The target is a UspA domain-containing protein from Rhodocyclales.

Target sequence: MCQATDNRGNHMLNSPATENLSSDTESHPLRLLIPVDATDATSHAIDYAIRRAQAGSAVKVSLLYVIEPVNSWEVLKFRTRQEIGEHFQQRSEIFLDEAAKALAAAGIASQRHCRQDETVHGILAFAEEHACDEIVVPETKSCSIFSCGLASKLAKESPGIPVVQIREDGRPLH

Starting minibinder: MSELERLKERVVAKYRAKGYKFRAAFINHLFSLLIALKEAGDPDNEGFIEFIIQELSEALEPEDLEEFYRIVN

In silico complex, binder last:
């Protein structure tokens, strides 16, 4: 969850502060959105967050697992939708927990989120709603069973939020 | 301990040792669910059991598949 801050300035205060003006980027955390899936390619996006924090950014991560509607599984039409929905709900907790543990081991704050949506829409809507600064995904050649081509689709459809594609070593593609 | 539980422990430990933390966590969950469903013996779960077997088949490395199918068939 991106943090909302209620900063009320006192009007009519005239407080001269003696100042070394601190710089710039530490006034706001860098808010990264990392979509999580069932692949170890997620760890590449986590490595990027670690690299940004090591480079001096105050990093906060939103971890998002998107559960697609059951109609995406119509090939399995002899399974009940409730059983499949419960399975994916439990699965989301497992993958979100693995990602959160990795970030915590590196001292990076994170919040876990789960949404029912179409994957591309869910990611972009979340990023907008939470004022995320970057959407971080593995590059397309690292695709999972459920996310092949995800980075390309996000980059094409993003309304201005940067989509950062991450190589296997945790470095951005560009 | 059942054959299925022994296979679970061996495969999960192997994948963790290879650094496949997400895959190992997934496989551990799927095996645990499959074991519980089979022990319950409820015929209404037969379709769900088949779905979980298919997901495990896709997540396991080929070297583990022959033993897995022998145990679950």
């Amino acid at each position: 969850m991106c943090q909302a801050t209620d900063n009320r300035g006192n009007h009519m205060l005239n407080s001269p502060a003696t100042e070394n003006l601190s710089s710039d980027t530490e006034s706001h955390p860098l808010r990264l959105l990392i979509p999580v899936d069932a692949t170890d390619a997620t760890s590449h996006a986590i490595d990027y967050a670690i690299r940004r924090a090591q480079a001096g950014s105050a990093v906060k991560v939103s971890l998002l697992y998107v559960i697609e509607p059951v109609n995406s599984w119509e090939v399995l039409k002899f399974r009940t939708r409730q059983e499949i929905g419960e399975h994916f709900q439990q699965r989301s907790e497992i993958f979100l927990d693995e990602a959160a543990k990795a970030l915590a081991a590196a001292g990076i704050a994170s919040q876990r989120h789960c949404r029912q949506d179409e994957t591309v829409h869910g990611i972009l809507a979340f990023a907008e709603e939470h004022a995320c600064d970057e959407i971080v995904v593995p590059e397309t050649k690292s695709c999972s069973i459920f996310s092949c081509g995800l980075a390309s689709k996000l980059a094409k459809e993003s309304p201005g939020i940067p989509v950062v594609q991450i190589r296997e070593d945790g470095r951005p593609l560009h | 301990m059942s054959e299925l539980e022994r296979l679970k422990e061996r495969v999960v430990a192997k994948y963790r040792a290879k650094g496949y933390k997400f895959r190992a966590a997934f496989i551990n969950h799927l095996f645990s669910l499959l074991i519980a469903l089979k022990e319950a013996g409820d015929p209404d779960n037969e379709g769900f059991i088949e779905f979980i077997i298919q997901e495990l088949s896709e997540a396991l490395e080929p070297e583990d598949l022959e033993e897995f199918y022998r145990i679950v068939n």

Every structure and outcome here is a computed prediction, and none has been checked by experiment.

Problem: What do F22L and E55A do together in round 1?

Solution: The predicted effect is strongly negative. In the starting binder, Phe22 on helix 2 nestles among the target's Asp40, Thr42, Phe95, Glu98 and Ala99. Glu55 on helix 3 hydrogen-bonds to target His87 and forms a salt bridge with Arg91. With the ring and the charge gone, the binder finds no reliable placement, though neither mutation can be blamed individually.

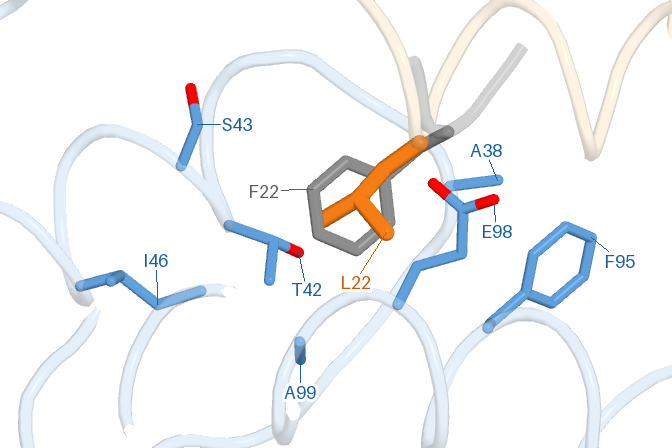
F22L near target Thr42, Phe95 and Ala99, with the old side chain gray, the new one orange and target residues blue. Here and below, any dashes link polar atoms that lie close in one sampled model; only those that persist from model to model count as bonds in the text.

Problem: How does E50Q, on helix 3, fare in round 2?

Solution: Its predicted effect is neutral. Neither glutamate nor glutamine at binder position 50 keeps contact with the target, so this charge probably matters little. The starting design remains the running best.

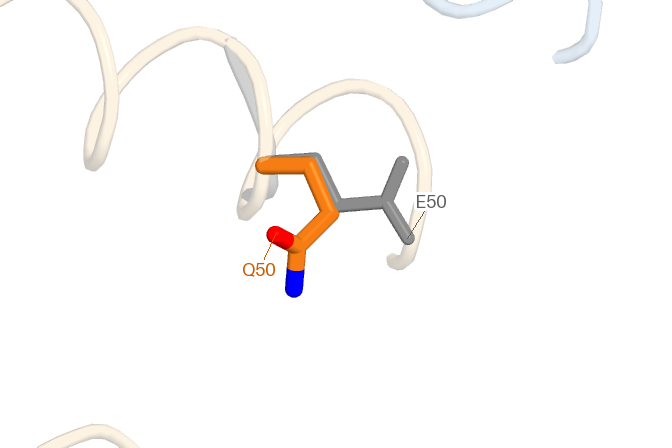
E50Q, with the old binder overlaid on the new pose and no target residue close enough to draw.

Problem: Round 3 tries A25L on helix 2. What happens?

Solution: The predicted effect is positive, and this becomes the running best. Binder Ala25 touches only target Glu98, while leucine also reaches Ile94, plausibly covering more nonpolar surface. Binder Lys21 gains a salt bridge to Glu98, although Arg23 loses its backbone hydrogen bond to target Asp40.

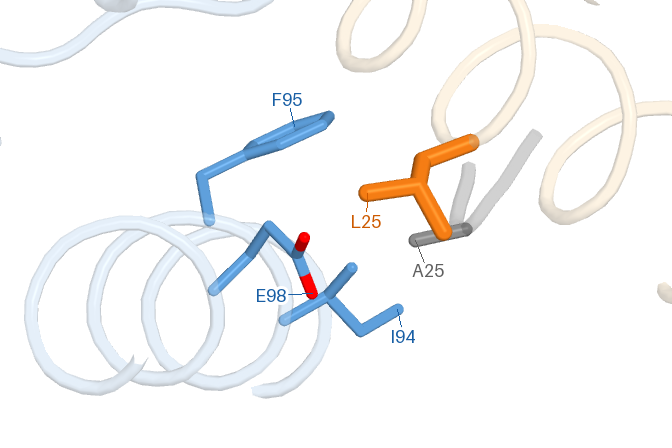
A25L beside target Ile94, Phe95 and Glu98.

Problem: What follows from K21M in round 4?

Solution: The predicted effect is negative. Methionine keeps the binder's backbone hydrogen bond to target Asp40 but gives up lysine's packing and salt bridge with Glu98. A positive charge seems useful between these acidic residues.

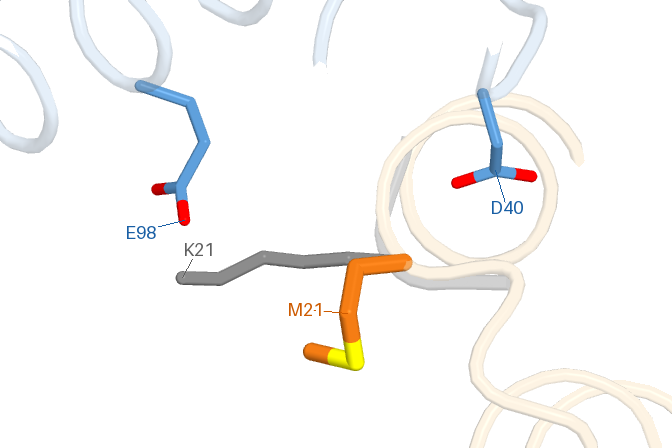
K21M with target Asp40 and Glu98.

Problem: What does F22V do in round 5?

Solution: It has a strongly negative predicted effect. Binder Phe22 spans a pocket running from target Asp40, Thr42 and Ser43 to Phe95 and Ala99. Short, branched valine probably cannot fill it, and no dependable complex emerges.

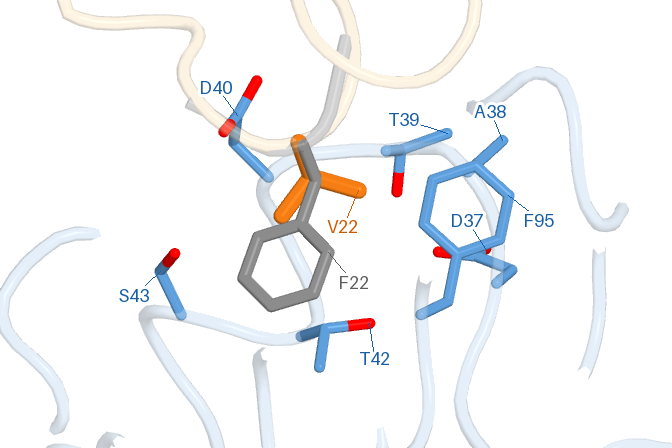
F22V overlaid on the earlier pose, near target Asp40, Thr42, Ser43 and Phe95.

Problem: Round 6 adds a hydroxyl on helix 2 with F26Y. What is the result?

Solution: The predicted effect is sharply negative. Binder Phe26 rests against target Ala38, Arg91 and Phe95, whereas the tyrosine variant has no convincing placement. The site may lack room for a longer side chain.

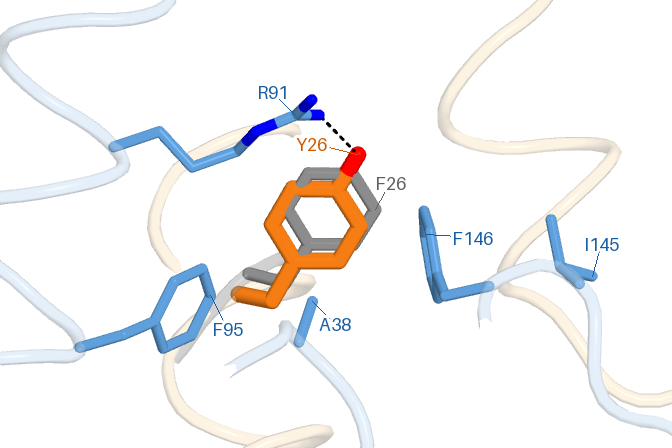
F26Y among target Ala38, Arg91 and Phe95.

Problem: How does the interface respond to F51W in round 7?

Solution: The predicted effect is strongly negative. Phe51, on the binder's helix 3, meets a hydrophobic patch of target Trp73, Ile84 and Phe88. Tryptophan suits that chemistry but may be too bulky, and the binding mode becomes uncertain.

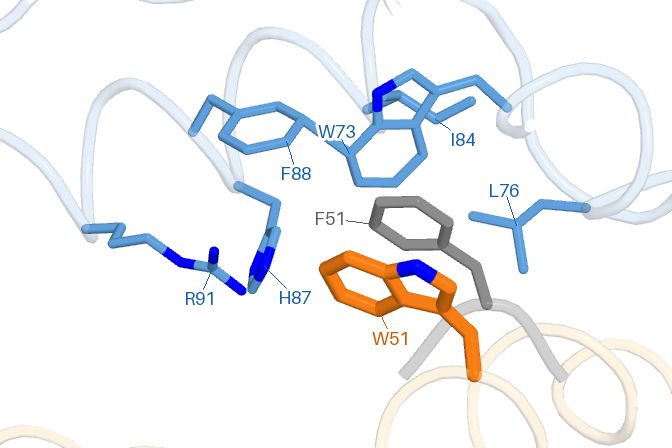
F51W near target Trp73, Ile84 and Phe88.

Problem: What comes of E55D in round 8?

Solution: A large negative effect is predicted. Aspartate keeps the binder's salt bridge to target Arg91 but loses the hydrogen bond to His87. Being one carbon shorter than glutamate, it apparently cannot serve both partners.

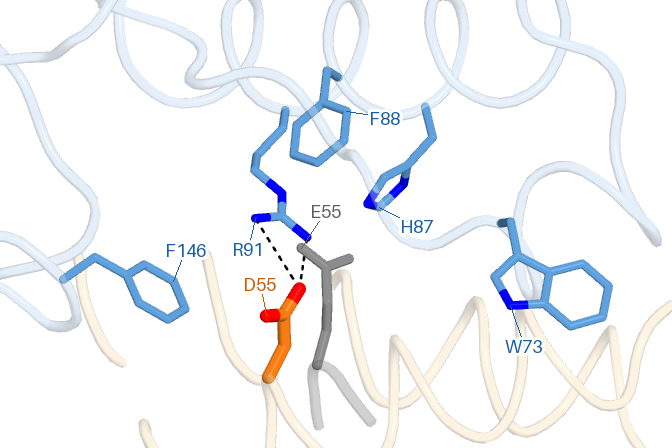
E55D with target His87 and Arg91.

Problem: Round 9 makes the mutation L25Q. How does it compare?

Solution: Its predicted effect is heavily negative. Binder Leu25 lies against target Ile94 and Glu98, and with glutamine the complex no longer settles reliably. A polar amide is probably a poor cover for Ile94.

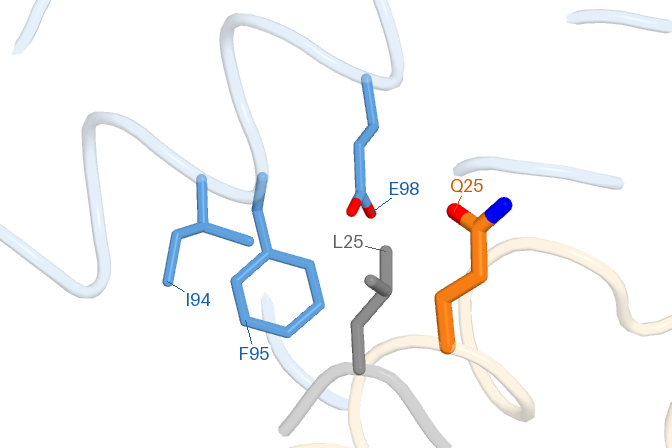
L25Q next to target Ile94, Phe95 and Glu98.

Problem: What does N45S, in a binder loop, do in round 10?

Solution: The predicted effect is positive, so Ser45 joins Leu25 in the running best. Asparagine only grazes target Glu83, while serine hydrogen-bonds to both Arg79 and Glu83. Binder Asp42 also gains a salt bridge to Arg79, and Arg23 recovers its backbone bond to target Asp40. The smaller side chain may let the loop sit closer.

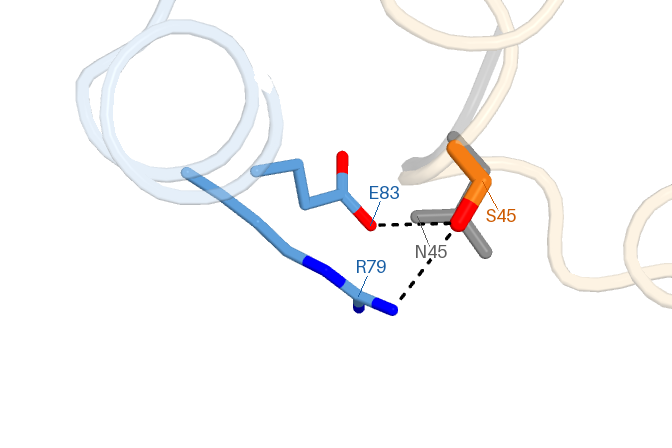
N45S with target Arg79 and Glu83.

Problem: How does F51N fare in round 11?

Solution: The predicted effect is strongly negative. Unlike binder Phe51, asparagine makes no lasting contact with target Ile84 or Phe88. The binder shifts, and its Lys21 loses the salt bridge to target Glu98. Together with the tryptophan result, this suggests the patch needs a hydrophobic group of the right size.

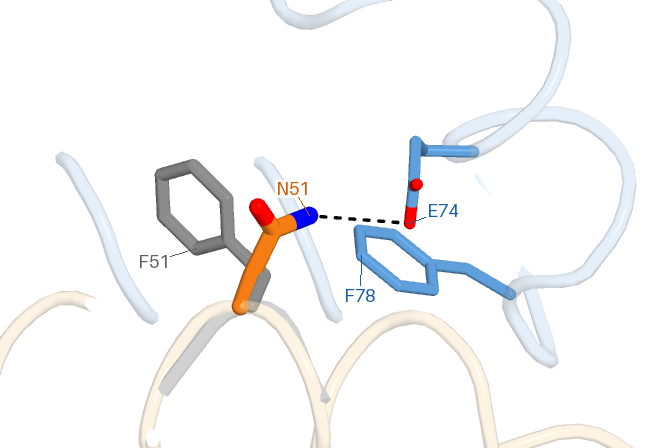
F51N near target Glu74 and Phe78, with the old binder overlaid on the new pose.

Problem: Round 12 tries L33H on helix 2. What changes?

Solution: The predicted effect is neutral, and the running best keeps leucine. Binder Leu33 just brushes target His87, whereas histidine leans on it and forms a hydrogen bond. Losses elsewhere, including binder Phe22's contact with target Phe95, may offset that gain.

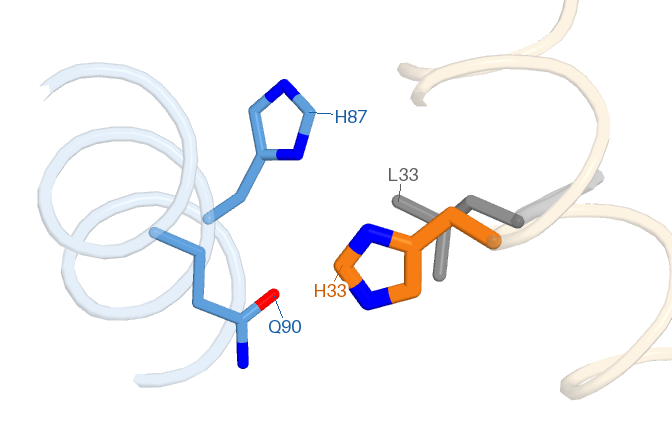
L33H beside target His87 and Gln90.

Problem: What is the effect of F48L, on helix 3, in round 13?

Solution: It is predicted to be negative. Binder Phe48 lies across target Glu83, Ile84 and His87, and leucine no longer reaches His87. Binder Ser45 also loses its hydrogen bond to target Arg79. A broad ring seems to suit this surface better.

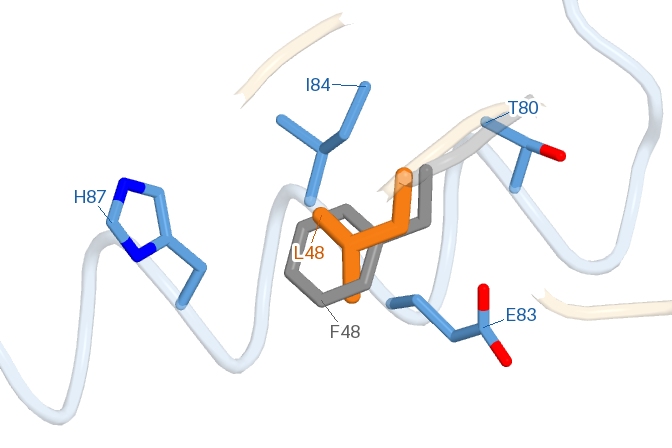
F48L against target Glu83, Ile84 and His87.

Problem: Round 14 combines F22Y and F51Q. How does the pair do?

Solution: The predicted effect is strongly negative, with no trustworthy complex. Tyrosine adds a hydroxyl where binder Phe22 fills the pocket by target Phe95 and Ala99. Glutamine puts an amide where binder Phe51 meets target Ile84 and Phe88. Either or both could be responsible.

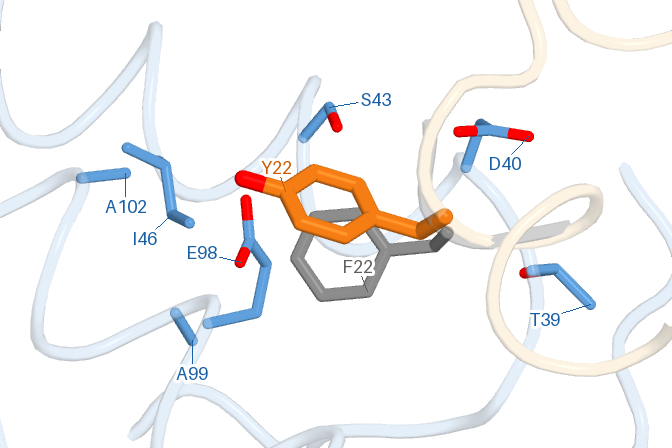
F22Y overlaid on the earlier pose, near target Ser43, Ile46, Ala99 and Ala102.

Problem: What happens with E55L in round 15?

Solution: The predicted effect is severely negative. Leucine can form neither binder Glu55's hydrogen bond to target His87 nor its salt bridge to Arg91, and the binder's placement becomes unreliable. Both charge and reach appear to matter here.

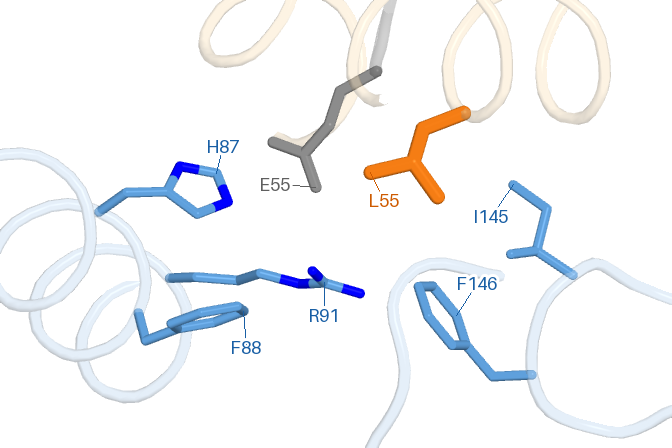
E55L near target His87, Phe88 and Arg91.

Problem: How does L30A, on helix 2, compare in round 16?

Solution: A negative effect is predicted. Binder Leu30 makes only glancing contact with target His87, and alanine makes none that persists. That small loss hardly explains the result, so leucine may instead support the binder's own fold.

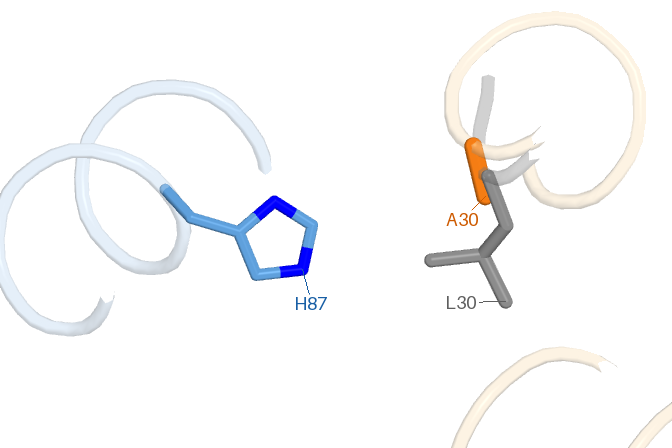
L30A with target His87.

Problem: What does F48M do in round 17?

Solution: Its predicted effect is negative. Methionine at binder position 48 holds on to target Ile84 and His87 but loses Glu83. Leucine misses a different partner, so the common cause may be the loss of phenylalanine's wide, rigid face.

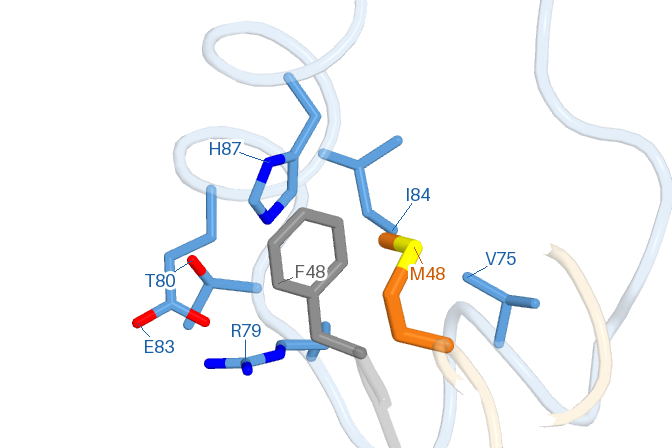
F48M against target Glu83, Ile84 and His87.

Problem: Round 18 pairs K21R with F26H. What is the outcome?

Solution: The predicted effect is positive, and both mutations enter the running best. Binder Arg21 preserves lysine's backbone bond to target Asp40 and its salt bridge to Glu98. Binder His26, smaller than phenylalanine, stays against target Ala38 and Phe95 but leaves Arg91. Meanwhile, binder Phe22 reaches target Ile46, and Leu25 gains Ile94 and Phe95. Helix 2 may sit more snugly, but neither mutation can be credited alone.

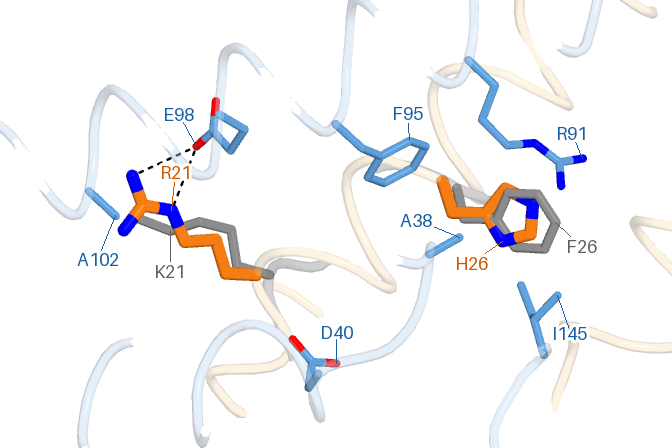
K21R and F26H with target Ala38, Asp40, Arg91, Phe95 and Glu98.

The best design overall carries K21R, A25L, F26H and N45S. Its predicted improvement over the start is large, and its interface is modelled with confidence.

Final sequence: MSELERLKERVVAKYRAKGYRFRALHINHLFSLLIALKEAGDPDSEGFIEFIIQELSEALEPEDLEEFYRIVN

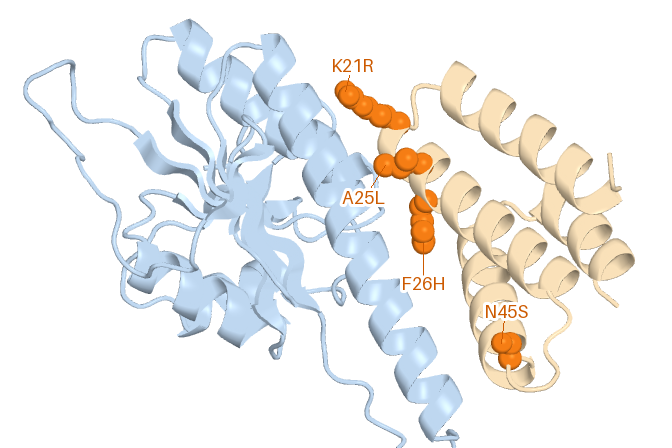
The final complex, with the target pale blue, the binder pale orange and the side chains that differ from the start as orange spheres.

Against this target, the predictions favor three closely fitted phenylalanines on the binder. Phe22 fills the pocket by target Thr42, Phe95 and Ala99, Phe48 spans Glu83, Ile84 and His87, and Phe51 covers Ile84 and Phe88. They also favor leucine at binder position 25 against target Ile94, leucine at 30, and a ring no longer than phenylalanine at 26.

Around that packing, the favored polar residues are a positive side chain at binder position 21 for target Glu98, serine at 45 for Arg79 and Glu83, and a full-length glutamate at 55 for His87 and Arg91. The predictions argue against shrinking or replacing the three phenylalanines, putting glutamine at 25 or tyrosine at 26, removing the charge at 21, and shortening or neutralizing Glu55.